Engineer: The most distinctive residue at this site is the histidine of the target's heme-attachment motif. The target is cytochrome C from an Oceanospirillaceae bacterium, and the design is an 81-residue minibinder.

Target sequence: MMIHTIKHTMALTLMLLGLASAASVSAHDGASGVVKTRKDAMADMADAMKAMAKVVKGKTAYAPQLFIDNGTTIVGHSAMLVDLFPAGSKQGKSEAKQLIWQQWDDFVTLAQRTETAAQGLVDMAQQGSELRPLKKQFAKLGGSCKACHQDYRQKK

Starting binder: LSERIIGAAAALRGDDADADDAVLSIFLPPEDMRQVRRLGRRLRRARPRMSPRERRRLRRLADETFDELSDEFFGAPPEAF

How do they meet?

Analyst: The structures are computed rather than measured, as is every judgment that binding rises, falls or holds. The binder's Asp16, Asp18 and Asp20 face a basic patch of target Arg132, Lys135 and Lys136. Binder Val23, Ile26 and Phe74 gather around target Phe138, while binder Phe81 lies against that histidine, His149. Each trial mutates the best binder so far, which we call the template.

Engineer: Trial 1 changes glutamate 3 to arginine, glycine 75 to aspartate and alanine 80 to glycine. What happens?

Analyst: The combination is predicted to be beneficial and becomes the template. In the binder's fourth helix, Gly75 only grazes target Lys50, whereas Asp75 rests against it and forms a salt bridge. Loop position 80 gives up its packing against target Arg153, and binder Glu79 loses its salt bridge to target Lys39. Position 3 has no lasting target contact either way. The new charge pair may help, but no mutation can be credited alone.

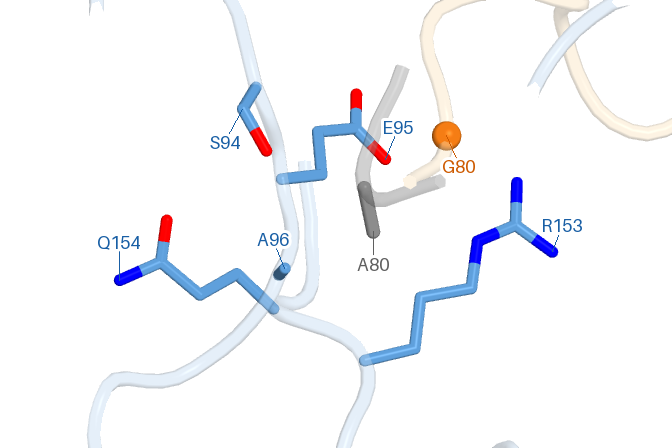
Alanine 80 to glycine near target Glu95, Ala96 and Arg153, with the old side chain gray, the new one orange and target residues blue. These views use one predicted model apiece and draw its polar contacts as dashes; some don't hold up in repeat predictions, and the text doesn't count them.

Engineer: Trial 2 takes aspartate 67 to tyrosine, proline 78 to phenylalanine and glycine 80 to valine.

Analyst: This is expected to be a weaker binder, so the template stays. Asp67's salt bridge to target Lys57 gives way to tyrosine packing against target Lys59. Phe78 reaches target Met42 and His149, and Val80 meets target Gln154. The added packing may not repay the lost charge pair or proline's rigidity, though these effects cannot be separated.

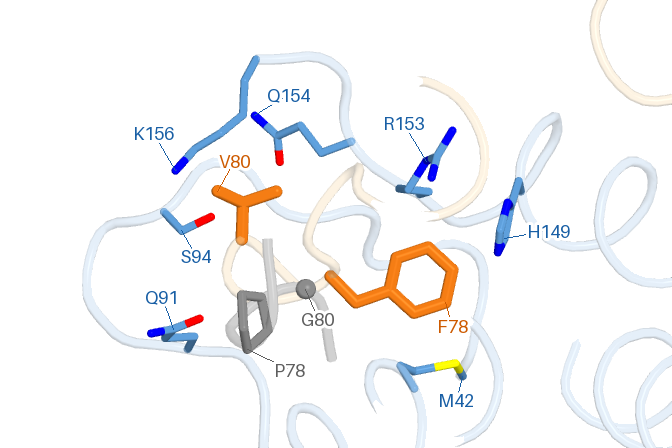
Glycine 80 to valine and proline 78 to phenylalanine near target Met42, His149 and Gln154, with the old binder laid onto the new pose.

Engineer: What about aspartate 75 to arginine in trial 3?

Analyst: The calculation favors it, and it is carried forward. Position 75 leaves target Lys50 and makes a backbone hydrogen bond to target Arg153, despite their like charges. Binder Ala76, Pro78 and Glu79 gain contacts with target Ala43, Lys39 and Lys93, respectively. The benefit may come from this whole stretch settling differently.

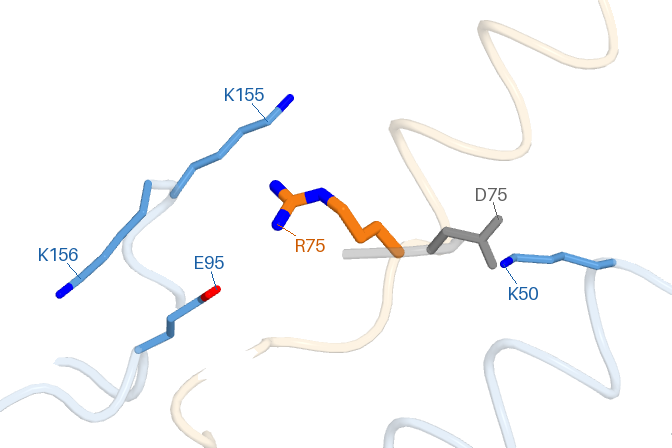
Aspartate 75 to arginine, shown with target Lys50, Glu95, Lys155 and Lys156.

Engineer: Trial 4 changes proline 77 to leucine.

Analyst: That is predicted to strengthen binding, and Leu77 joins the template. The proline lies against target Glu95, while leucine reaches target Ala46 and His149. Binder Pro78 also settles onto target Met42 and Ala43, although some contacts go, including binder Arg75's hydrogen bond. Leucine plausibly suits both the fourth helix and the nonpolar surface opposite.

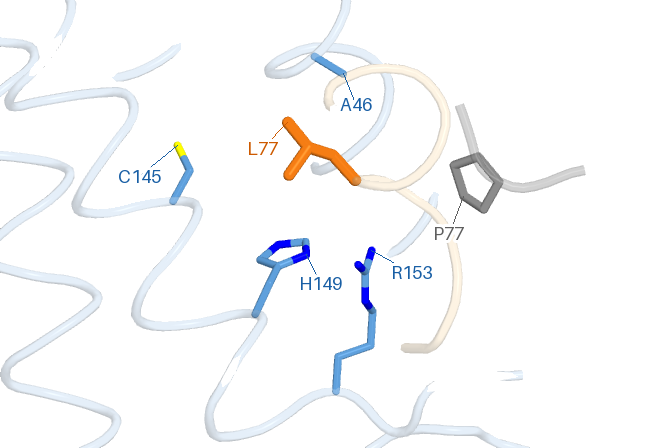
Proline 77 to leucine near target Ala46 and His149, with the old binder laid onto the new pose.

Engineer: And arginine 75 to aspartate, in trial 5?

Analyst: It is predicted to be neutral, so Arg75 stays. In this template the arginine has no persistent target contact, and aspartate restores the salt bridge to target Lys50 without a net gain. Arginine's earlier advantage seems to depend on its surroundings, which now include Leu77.

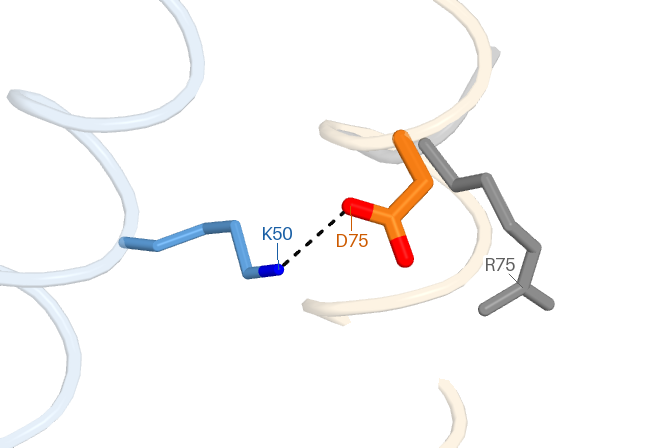
Arginine 75 to aspartate beside target Lys50.

Engineer: Trial 6 is arginine 13 to histidine.

Analyst: Binding is expected to stay about the same, and the mutation is not kept. Neither side chain engages the target from this spot in the first helix, which probably explains the indifference.

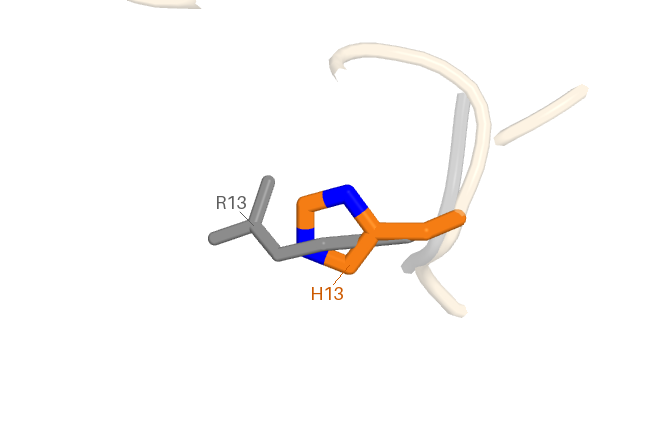
Arginine 13 to histidine, with no target residue near enough to draw.

Engineer: Trial 7 tries proline 78 to phenylalanine by itself.

Analyst: The calculation strongly disfavors it. Proline in this loop touches target Met42 and Ala43, but phenylalanine keeps only Ala43. Binder Leu77 also loses target Ala46, and binder Phe81 loses its backbone hydrogen bond to target Arg38. I infer that the compact, rigid proline positions its neighbors, which would also fit trial 2.

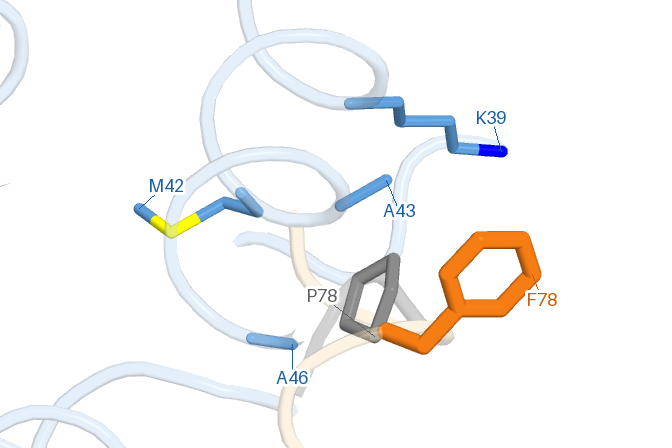
Proline 78 to phenylalanine near target Met42, Ala43 and Ala46.

Engineer: Trial 8 combines aspartate 15 to tyrosine, alanine 22 to tyrosine and phenylalanine 74 to glutamate.

Analyst: Together they are predicted to be highly deleterious. In the template, Asp15 makes a backbone hydrogen bond to target Arg132, Ala22 brushes target Ala139, and Phe74 nestles against target Met49, Lys50 and Ala53. The variant cannot be placed reliably on the target, so its contacts are unknown. Putting a charge in Phe74's largely nonpolar berth could be costly, but either tyrosine may contribute.

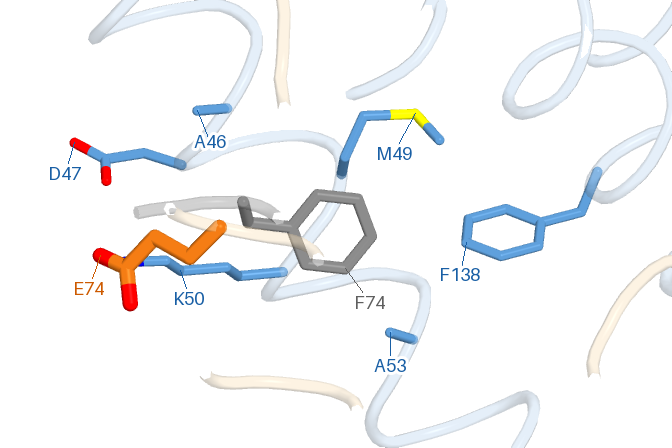
Phenylalanine 74 to glutamate near target Met49, Lys50 and Ala53, with the variant laid onto the earlier design's pose.

Engineer: How does alanine 76 to arginine fare in trial 9?

Analyst: The prediction is neutral, leaving the template as it is. Either residue makes a backbone hydrogen bond to target Arg153. Such a bond need not depend on the side chain, which may be why the extra positive charge nearby is tolerated.

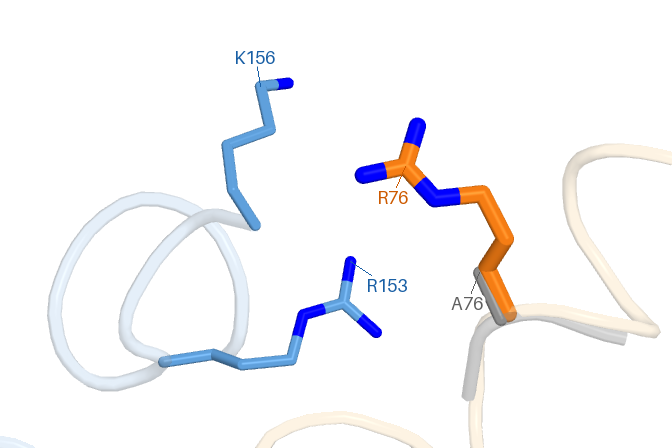
Alanine 76 to arginine beside target Arg153 and Lys156.

Engineer: Trial 10 changes alanine 19 to tryptophan.

Analyst: A much weaker binder is expected. Ala19, in the second helix, sits against target Lys135 and Lys136. Tryptophan keeps those contacts and adds target Arg132, but binder Asp18 loses its salt bridges to target Arg132 and Lys136. The large ring appears to gain packing at the expense of its neighbor's charge pairing.

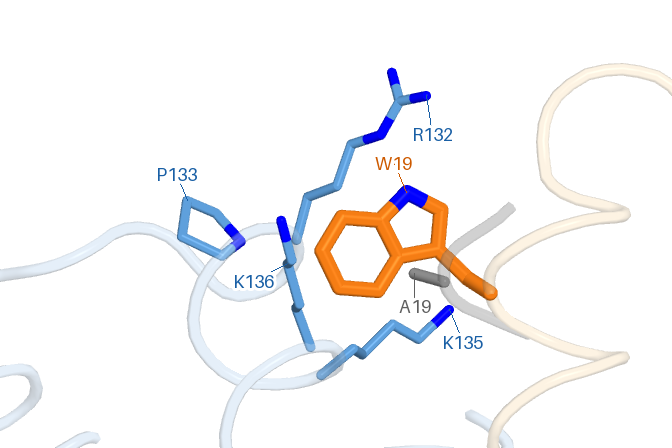
Alanine 19 to tryptophan among target Arg132, Lys135 and Lys136.

Engineer: What does phenylalanine 81 to aspartate do in trial 11?

Analyst: It is predicted to weaken binding greatly. The binder's terminal phenylalanine fits among target Met42, Phe85, Ile100, His149 and Arg153, with backbone hydrogen bonds to target Arg38 and Ser94. Aspartate manages only glancing contacts. A short, charged side chain presumably cannot replace an aromatic ring in this largely hydrophobic pocket, even with basic residues nearby.

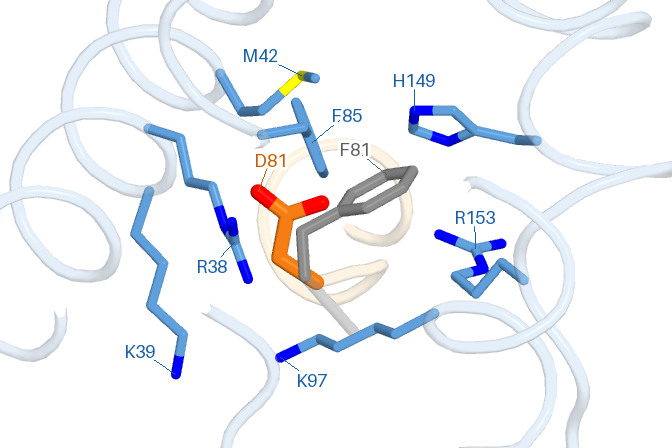
Phenylalanine 81 to aspartate with target Arg38, Met42, Phe85, His149 and Arg153.

Engineer: Trial 12 is isoleucine 26 to phenylalanine.

Analyst: This one is heavily disfavored by the calculation. From the second helix, Ile26 covers target Phe138, Ala139 and Gly142. Phenylalanine retains these, adding target Gly143 and a backbone hydrogen bond to target Lys146. The contacts do not explain the result, though the ring may be too bulky so near the target's backbone.

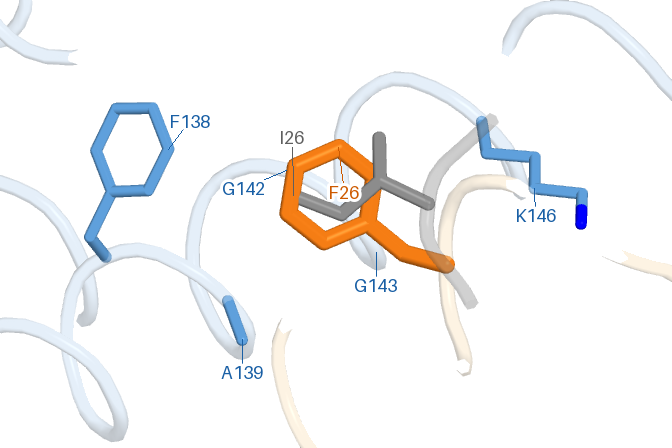
Isoleucine 26 to phenylalanine near target Phe138, Ala139, Gly142 and Gly143.

Engineer: Trial 13 takes phenylalanine 73 to asparagine.

Analyst: Predicted binding weakens sharply. Phe73 leans from the fourth helix onto target Cys145 and Lys146, while asparagine holds no stable contact. Binder Leu77 and Pro78 also slip off target Ala46 and Ala43, respectively. The smaller, polar side chain probably cannot fill the space the ring occupies.

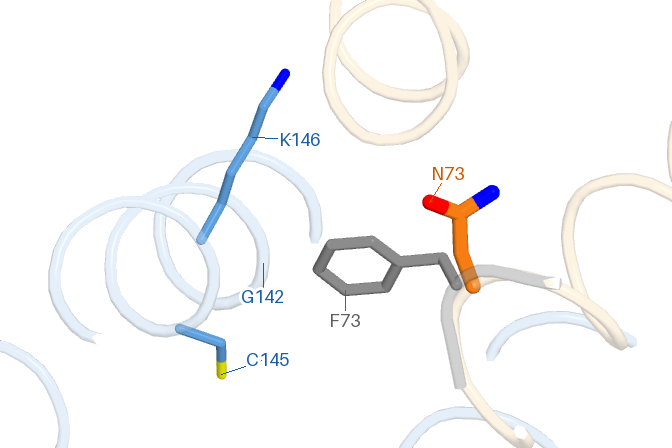
Phenylalanine 73 to asparagine near target Gly142, Cys145 and Lys146.

Engineer: And alanine 19 to arginine, in trial 14?

Analyst: It is predicted to be deleterious, though less so than tryptophan. Arginine keeps alanine's contact with target Lys135, drops target Lys136 and brings its positive charge up against target Arg132. Binder Asp18 again loses its salt bridges. Repulsion may play a part, but crowding would account for both substitutions.

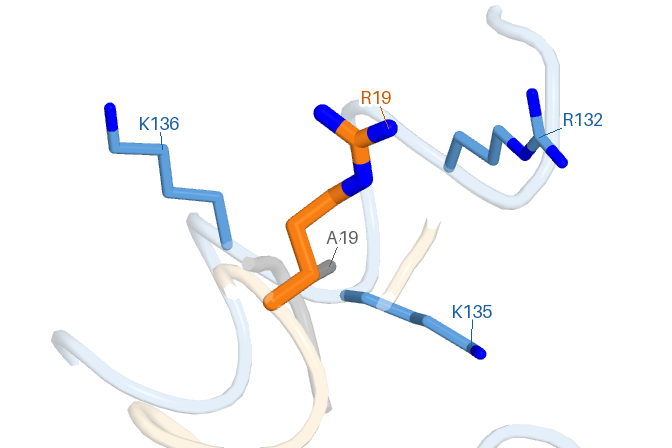
Alanine 19 to arginine among target Arg132, Lys135 and Lys136.

Engineer: Trial 15 changes valine 23 to leucine.

Analyst: The variant is expected to be a far weaker binder. Valine, in the second helix, fits against target Val56, Lys135 and Phe138, and leucine exchanges Lys135 for target Ala139. Meanwhile binder Ala19, Ile26 and Asp63 lose their packing against target Lys136, Phe138 and Lys57, respectively. Even a slightly longer side chain seems to disturb this close fit.

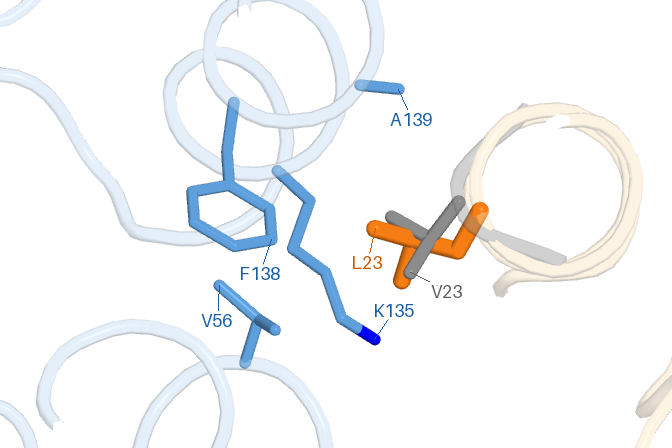
Valine 23 to leucine with target Val56, Lys135, Phe138 and Ala139.

Engineer: Trial 16 combines aspartate 18 to asparagine, isoleucine 26 to leucine and phenylalanine 66 to valine.

Analyst: The calculation disfavors the set. Uncharged Asn18 forfeits the salt bridges to target Arg132 and Lys136. Leu26 keeps target Gly142 but loses target Phe138 and Ala139, and it gains a backbone hydrogen bond to target Lys146 as binder Ser25 and Leu28 lose theirs. Val66 touches target Lys57, as Phe66 does. The losses at positions 18 and 26 are plausible causes, but neither is isolated.

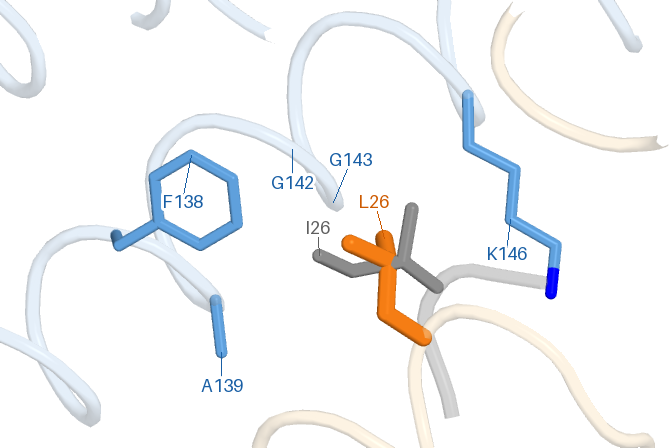
Isoleucine 26 to leucine near target Phe138, Ala139, Gly142 and Lys146.

Engineer: What about aspartate 20 to proline in trial 17?

Analyst: That is predicted to be strongly deleterious. Asp20 forms a salt bridge with target Lys135, whereas proline finds no lasting partner, and binder Asp18 loses its bridge to target Lys136. Besides removing a charge, proline lacks a backbone amide hydrogen and may distort the second helix.

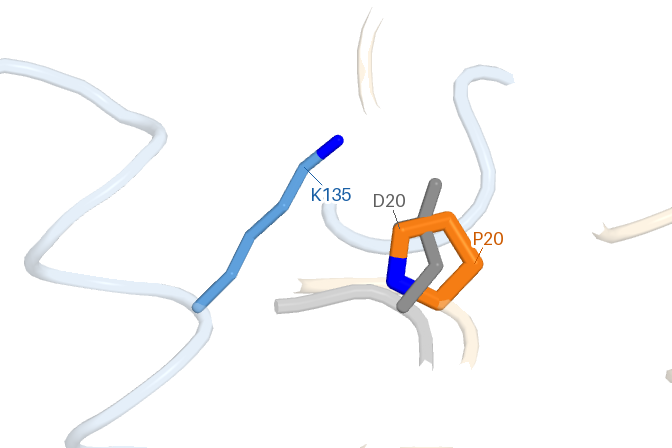
Aspartate 20 to proline beside target Lys135.

Engineer: Trial 18 changes alanine 19 to tyrosine.

Analyst: It is predicted to weaken binding substantially. Tyrosine adds target Arg132 to alanine's contacts with target Lys135 and Lys136, and binder Asp18's salt bridges disappear. Tryptophan and arginine cause the same loss, which points to size as the shared problem.

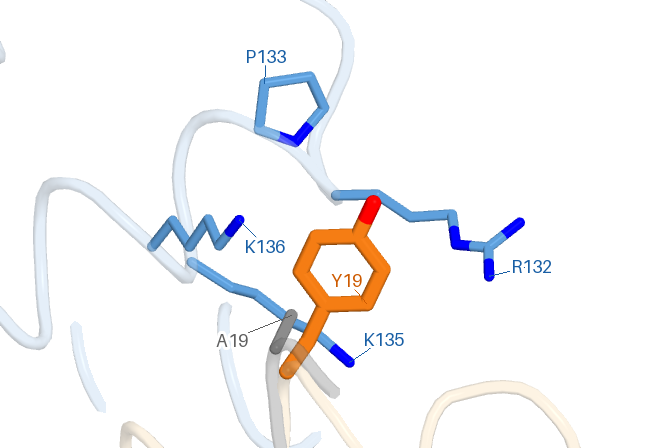
Alanine 19 to tyrosine among target Arg132, Lys135 and Lys136.

Engineer: Which design comes out best overall?

Analyst: The template from trial 4, which is expected to be a much stronger binder than the start. Its net mutations are glutamate 3 to arginine, glycine 75 to arginine, proline 77 to leucine and alanine 80 to glycine.

Final binder: LSRRIIGAAAALRGDDADADDAVLSIFLPPEDMRQVRRLGRRLRRARPRMSPRERRRLRRLADETFDELSDEFFRALPEGF

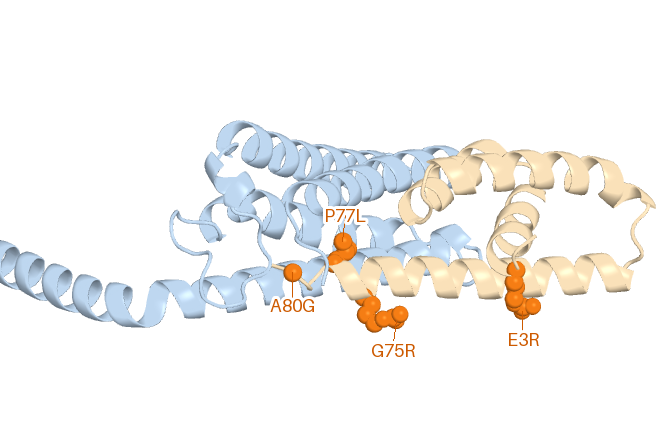
The whole final complex, with the target pale blue, the binder pale orange and side chains that differ from the start as orange spheres.

Engineer: So what does this target want from a binder?

Analyst: The predictions favor closely fitted hydrophobic groups bordered by acidic ones. Aromatic Phe81 fills the pocket around target Met42, Phe85 and His149, and Phe73 covers target Cys145 and Lys146. Nonpolar Leu77 and compact Pro78 extend that surface. Binder Phe74, against target Met49, probably matters too, though it changes only alongside other mutations. Near target Phe138, the preference is for the binder's beta-branched Val23 and Ile26.

At the target's Arg132, Lys135 and Lys136, the calculation favors acidic side chains at binder positions 18 and 20 with a small alanine between them. Binder Asp67 likewise pairs with target Lys57, although its own contribution is uncertain. Binder positions 13, 75 and 76 tolerate the substitutions tried on the final template.

The predictions argue against extra bulk at binder positions 19, 23, 26 and 78, proline at 20, and polar replacements for Phe73 or Phe81. Here, a side chain that touches more of the target often makes a weaker predicted binder, particularly when its neighbors lose their own contacts.